# Nanobody substitutions at an acylphosphatase interface

The target is acylphosphatase from Nitrososphaerota.

Target sequence: MNARLIITGNVQGVGFRAFVRNRAIKNNITGWVKNLDDGSVEALLSGSQENLDKLIEITRRGTPWSKVSDVVVTYSEDQKEYSLFEIIS

Starting nanobody, numbered sequentially: QVQLVESGGGVVQPGRSLRLSCAASGFTIGSYVTGWYRQAPGKQRELVASIDANDGYTYYADSVKGRFTISRDNSKNTMYLQMNSLKPEDTAVYYCAFNKSDYDGDDDAVWGQGTQVTVSS

Structure prediction before any mutation:
């Protein structure tokens, strides 16, 4: 199961991508995270729905250095598989 | 031991510039998220600018975009804040800080002692 996230707020330049990657690894989630040109962060998460939902809630809370304004989630049945979780710069 | 030492603050007229420096010891500045906070009297401390580890993506608060520039010099283990077109509302104590990018919700970043910036006519 895949989830695509668009995360808005003060989320670039604050260590947010590394935070998402580290939590994804801890929750057995693969995929990627990247900064978008409009200041948001995009992530593609692949894993069980239970683990995806946990990471999404962790992401909504954010970190003290970030401010998460919104997380837009789109689930999909896309079969693309990832072996790792990567930060795409 | 880990230390951050700010310098470069002072009293300046509106429209002038200052450059703050943050010298780091006990860690490699480019390996961590580092940034500048400020605190005006009676207000909460706010993040002004930061720079991500490794790839160097930057963040700026809306109130300083286009006027302030954060940078770092890894060879000197030092971070800078170039503050142009200063306004009275920029008056504050400026702190540098570093944070491990994986930090989970607590306020235990390492802080410098602060440097005063005063913008007045």
């Amino acid at each position: 199961m895949n989830a695509r996230l668009i995360i808005t707020g003060n989320v670039q330049g604050v260590g947010f991508r590394a935070f998402v990657r580290n939590r994804a690894i801890k929750n057995n989630i693969t995929g990627w995270v990247k900064n978008l040109d409009d200041g948001s962060v995009e992530a593609l998460l692949s894993g069980s729905q239970e683990n995806l939902d946990k990471l999404i809630e962790i992401t909504r809370r954010g970190t003290p250095w970030s401010k998460v304004s919104d997380v837009v989630v789109t689930y999909s049945e896309d079969q693309k598989e990832y072996s790792l979780f990567e930060i795409i710069s | 031991q880990v230390q951050l030492v700010e310098s470069g603050g002072g009293v300046v007229q509106p429209g002038r510039s200052l450059r703050l420096s943050c010298a780091a010891s006990g860690f490699t500045i480019g390996s961590y998220v580092t940034g500048w906070y400020r605190q005006a009297p009676g207000k909460q401390r706010e993040l002004v600018a930061s720079i991500d580890a490794n790839d160097g993506y930057t963040y700026y608060a809306d109130s300083v975009k286009g006027r302030f520039t954060i940078s770092r010099d890894n060879s000197k283990n030092t971070m800078y804040l170039q503050m142009n077109s200063l306004k009275p509302e920029d008056t504050a104590v400026y702190y540098c800080a570093f944070n491990k990018s994986d930090y989970d919700g607590d306020d235990d970043a390492v802080w410098g002692q602060g440097t005063q910036v005063t913008v007045s006519s």

All structures and binding effects described here are computational predictions, with no experimental measurement behind them.

## The edge of CDR2 and the CDR3 loop

The first trial makes T58D in CDR2, where the threonine only grazes target Gln12 and Gly13. The variant ranks lower than the starting design, which remains the running best. It has no reliable pose, and such faint original contacts do not explain the loss.

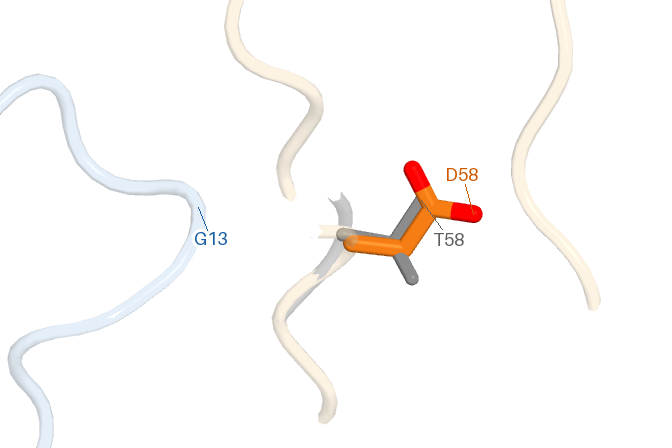
T58D overlaid on the earlier pose near target Gly13, with the old side chain gray, the new one orange and the target blue. In every panel, a dashed line is a polar contact in that particular model; the text follows the consensus of the predictions, so the two can differ.

D104Q removes a CDR3 aspartate that forms a salt bridge with target Arg23. The substitution is expected to enhance affinity and is carried forward. Gln104 merely brushes target Lys26, so new contacts do not account for the gain; a neutral amide may cost less to desolvate.

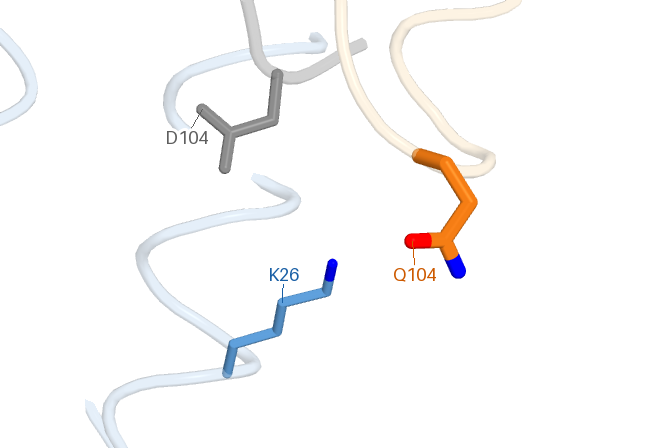
D104Q near target Lys26, with the previous binder overlaid on the new pose.

## CDR1 and the loops around it

V33H replaces a CDR1 valine that rests against target Val14, Gly15 and Trp65. The calculation strongly disfavors it. No dependable pose emerges, perhaps because a rigid, polar ring suits this largely nonpolar patch poorly.

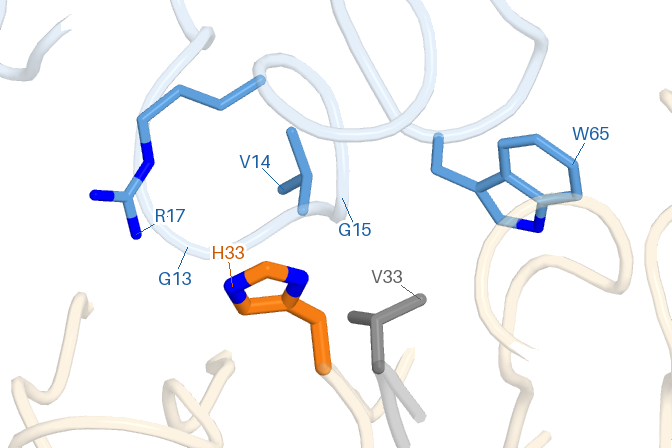
V33H among target Val14, Gly15 and Trp65.

In CDR3, D102N alters an aspartate whose backbone hydrogen-bonds to target Asn22. This variant ranks higher and becomes the running best. Asn102 makes only light contact with target Gly15 and Ala18, suggesting that shedding the charge matters more than any new interaction.

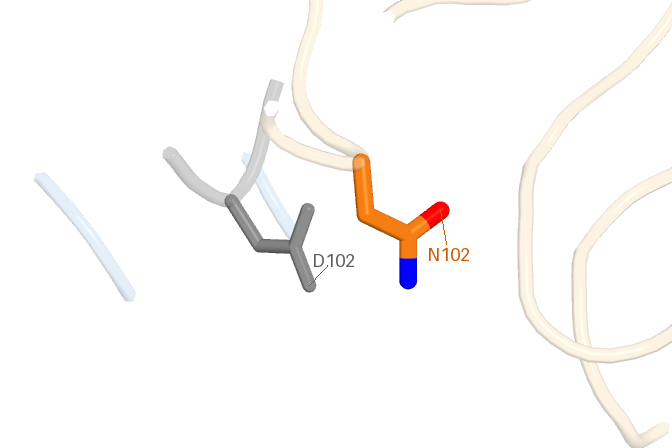
D102N, with the previous binder overlaid on the new pose and no target residue close enough to draw.

D55L+Y103F changes two loops. Binder Asp55 pairs with target Arg17 and hydrogen-bonds to Ser89, while binder Tyr103 lies against the target's helical Ala18, Phe19 and Asn22. A large reduction in affinity is expected. The complex cannot be modelled confidently; leucine cannot supply the aspartate's polar bonds, but the lost tyrosine hydroxyl may also contribute.

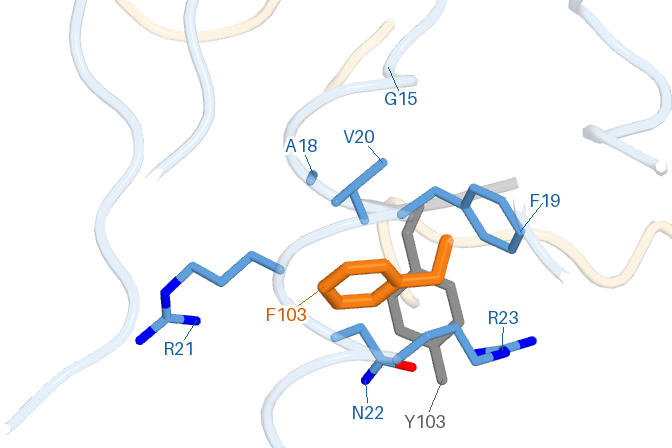
Y103F overlaid on the earlier pose beside target Ala18, Phe19 and Asn22.

Q104Y puts an aromatic ring in place of a glutamine that, in the running best, skims target Phe19. It ranks lower. In this sequence context the tyrosine finds no stable contact with the target, so it probably adds bulk without useful packing.

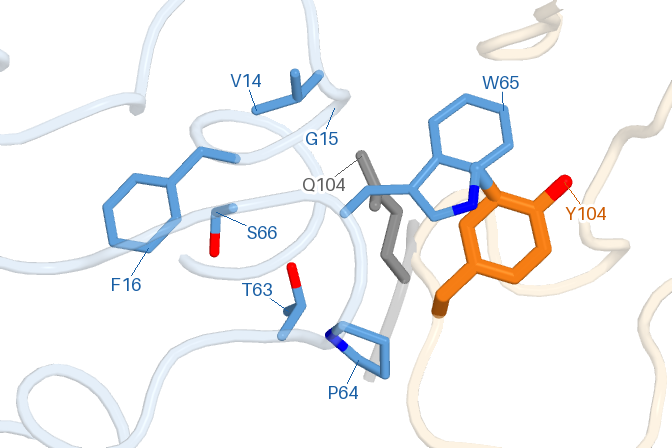
Q104Y with target Val14, Pro64 and Trp65.

## CDR2, its neighbors and the target loop around Gly13

Y57S shortens a CDR2 side chain that leans on target Asn35. The substitution is disfavored. Ser57 hydrogen-bonds to the same asparagine, but that bond apparently fails to make up for the broad surface of the ring.

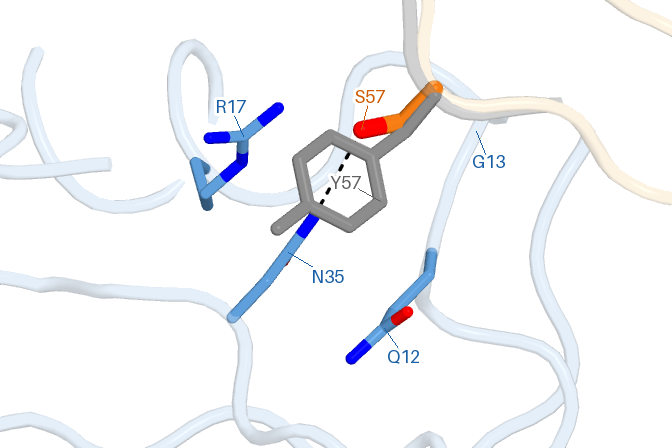
Y57S near target Gln12, Gly13, Arg17 and Asn35.

V33L+N102D enlarges the valine that meets target Val14, Gly15 and Trp65, and restores a charge where binder Asn102 grazes target Gly15 and Ala18. The pair ranks far below the running best. Its pose is uncertain; reversing the favorable D102N plausibly contributes, but the leucine's effect is not isolated.

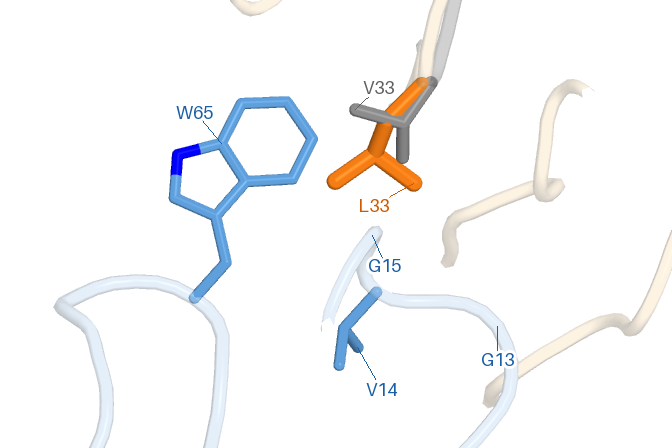
V33L overlaid on the earlier pose beside target Val14, Gly15 and Trp65.

In T34V+S50L, the original threonine has only marginal contact with target Trp65, whereas the serine sits against that ring and hydrogen-bonds to the backbone of target Gly13. Predicted affinity falls sharply. There is no trustworthy pose to inspect, though Leu50 would forfeit the bond and might crowd the loop.

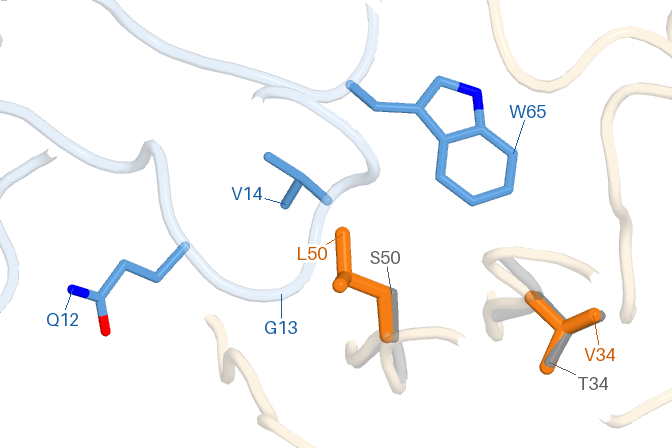
T34V+S50L overlaid on the earlier pose near target Gly13 and Trp65.

Y57D exchanges the ring resting on target Asn35 for a carboxylate. It is expected to reduce affinity. Asp57 hydrogen-bonds to target Asn35 and the Gly13 backbone, and CDR3 gains contacts. However, binder Asp52 loses its bonds to target Gly13 and Arg17, and binder Val33 leaves target Gly15. The new acid may compete with Asp52 for the same site.

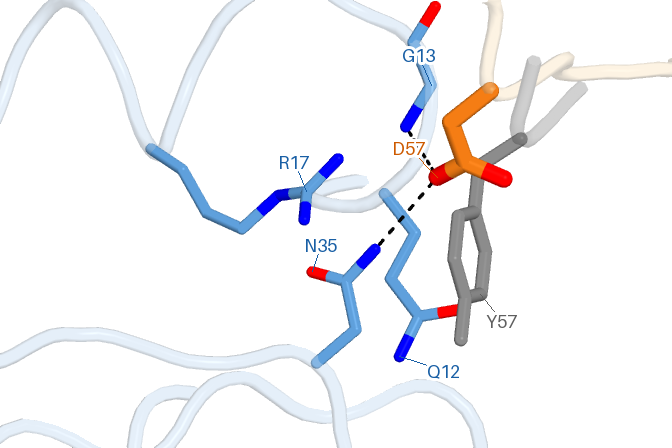
Y57D with target Gly13, Arg17 and Asn35.

S50Y+Y103W enlarges both the serine that engages target Gly13 and Trp65 and the tyrosine covering target Ala18, Phe19 and Asn22. The combination is heavily disfavored. The binder cannot be placed reliably; crowding at position 50 is plausible, although the tryptophan could share responsibility.

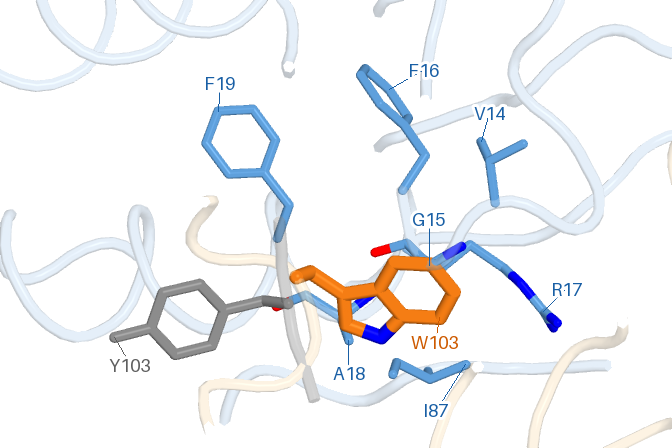
Y103W overlaid on the earlier pose near target Gly15, Ala18 and Phe19.

Y59T removes a CDR2 ring that spans target Asn10, Gly13 and Val14. This single substitution ranks far lower. No convincing pose results, and threonine is probably too short to cover the same stretch.

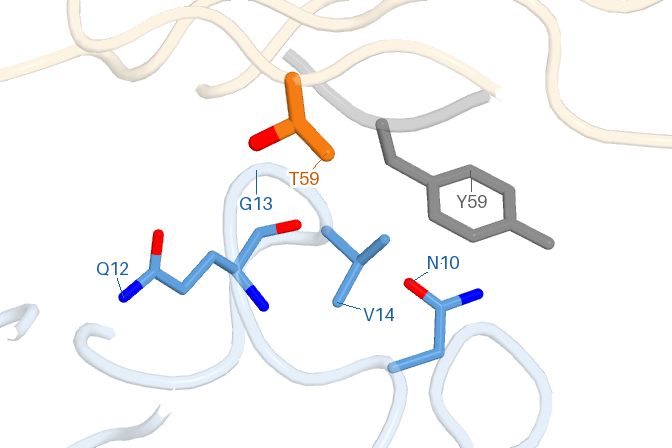
Y59T beside target Asn10, Gly13 and Val14.

D55N+Y57N introduces amides in place of the aspartate bonded to target Arg17 and Ser89 and the tyrosine against target Asn35. The calculation predicts much weaker binding. The geometry is unresolved, but losing a salt bridge and aromatic packing together is a likely cause.

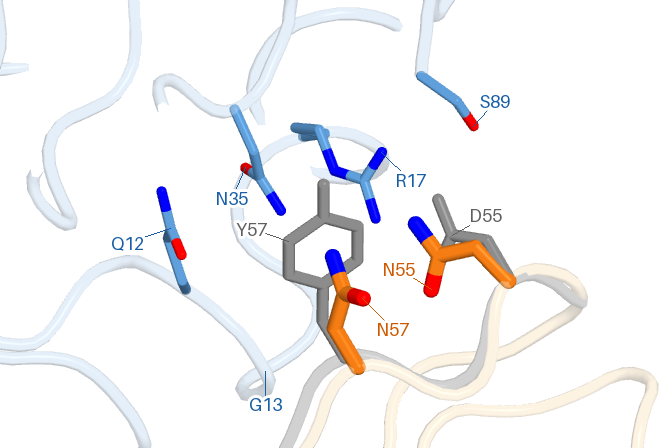
D55N+Y57N overlaid on the earlier pose with target Arg17, Asn35 and Ser89.

## The target helix and the surface around Trp65

Y57N+Y103D replaces the tyrosine on target Asn35 along with the one on target Ala18, Phe19 and Asn22. The variant ranks lower. Asn57 retains only glancing contacts, and binder Asp55 loses its bond to target Ser89. Binder Asp103 meets target Phe19 and pairs with Arg23, and binder Gln104 hydrogen-bonds to target Trp65, but these contacts seem insufficient to offset the lost packing.

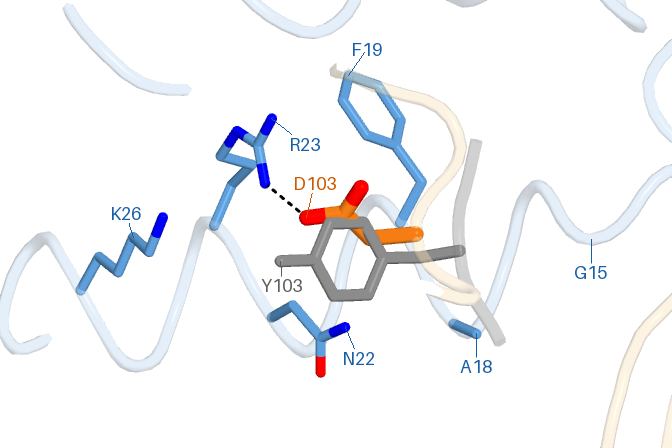
Y103D beside target Phe19, Asn22 and Arg23.

S50K+F98G alters the serine that contacts target Gly13 and Trp65, together with a CDR3 phenylalanine at the fringe of that tryptophan. It is expected to reduce affinity greatly. Without a credible pose the cause is open: lysine may not fit, and glycine may loosen the base of CDR3.

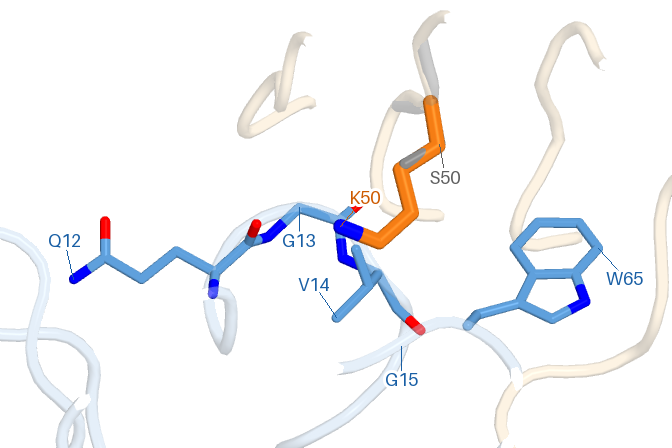
S50K overlaid on the earlier pose near target Gly13, Val14 and Trp65.

D52H+A97M replaces an aspartate that hydrogen-bonds to the target backbone at Gly13 and Gly15 and pairs with Arg17, as well as an alanine against target Trp65. The result ranks far lower. Its binding mode is unclear; histidine is unlikely to reproduce the carboxylate's network, and methionine may add unwanted bulk.

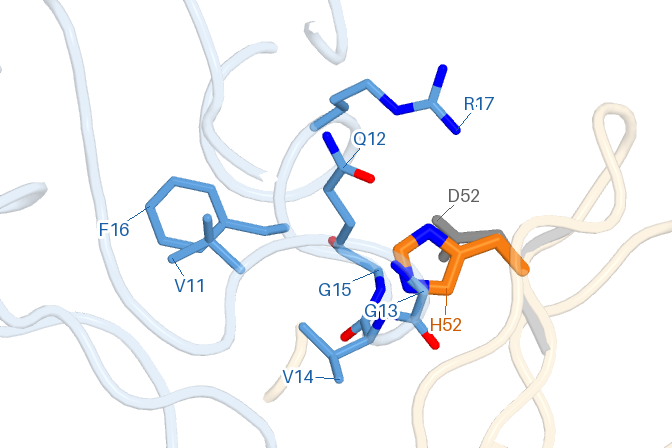
D52H overlaid on the earlier pose with target Gly13, Gly15 and Arg17.

Y103D alone removes the ring lying along target Ala18, Phe19 and Asn22. The ranking is essentially unchanged, and the running best keeps its tyrosine. Asp103 still contacts target Ala18 and Asn22, with a backbone hydrogen bond to the latter, while binder Asp55 releases target Ser89. This tolerance points to Y57N as the likelier liability in Y57N+Y103D.

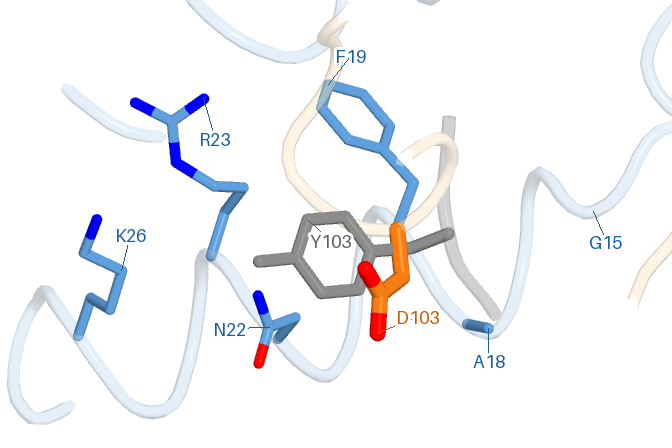
Y103D with target Ala18, Phe19 and Asn22.

V33L+Q104Y enlarges the valine on target Val14, Gly15 and Trp65 and the glutamine that skims target Phe19. The calculation favors the pair, and both substitutions are kept. Leu33 holds target Val14 and Gly15, Tyr104 settles against target Val14, Pro64 and Trp65, and binder Tyr103 gains a hydrogen bond to target Asn22. Binder positions 33, 37, 50 and 97 all give up their packing against target Trp65. Since Q104Y alone ranks lower, the leucine may permit a rearrangement that gives the tyrosine a surface to cover.

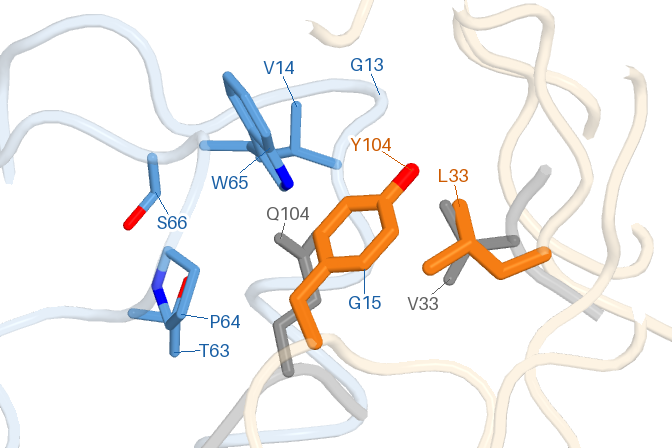
V33L+Q104Y among target Val14, Gly15, Pro64 and Trp65.

## The interface as a whole

The best design overall carries V33L+D102N+D104Y. It ranks far above the start, and its interface is predicted with confidence.

Final sequence: QVQLVESGGGVVQPGRSLRLSCAASGFTIGSYLTGWYRQAPGKQRELVASIDANDGYTYYADSVKGRFTISRDNSKNTMYLQMNSLKPEDTAVYYCAFNKSNYYGDDDAVWGQGTQVTVSS

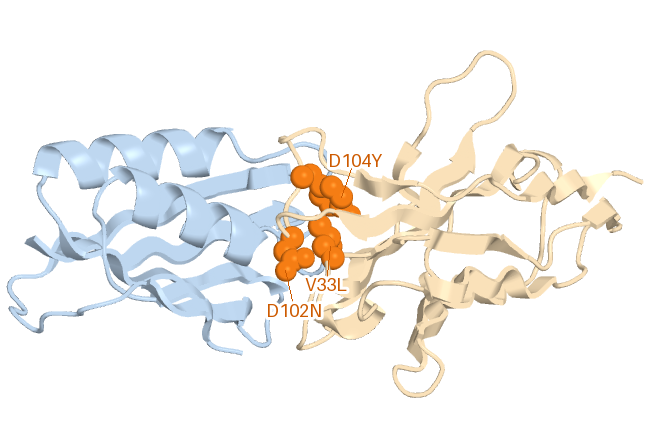
The final complex, with the target pale blue, the binder pale orange and side chains that differ from the start as orange spheres.

The predictions favor a binder that grips the target's Gly13 loop through CDR2. Binder Ser50 and Asp52 offer short polar side chains to its backbone, and Asp52 and Asp55 pair with target Arg17; the evidence for these positions comes only from double substitutions. Single substitutions support aromatic rings at binder position 57, against target Gln12 and Asn35, and especially at 59, across target Asn10, Gly13 and Val14.

On the target's nonpolar Val14, Pro64 and Trp65 surface, the calculation prefers aliphatic Leu33 and aromatic Tyr104 together, with framework Leu47 also meeting the tryptophan. A neutral amide is favored at binder position 102. Binder Tyr103 covers the target helix, though aspartate is tolerated there, and binder Asp106 pairs with target Arg23.

The predictions argue against histidine at binder position 33, small polar replacements at 57 or 59, and an acid at 57, 58, 102 or 104. Less directly, they also disfavor bulk at 50 and loss of the carboxylate at 52 or 55.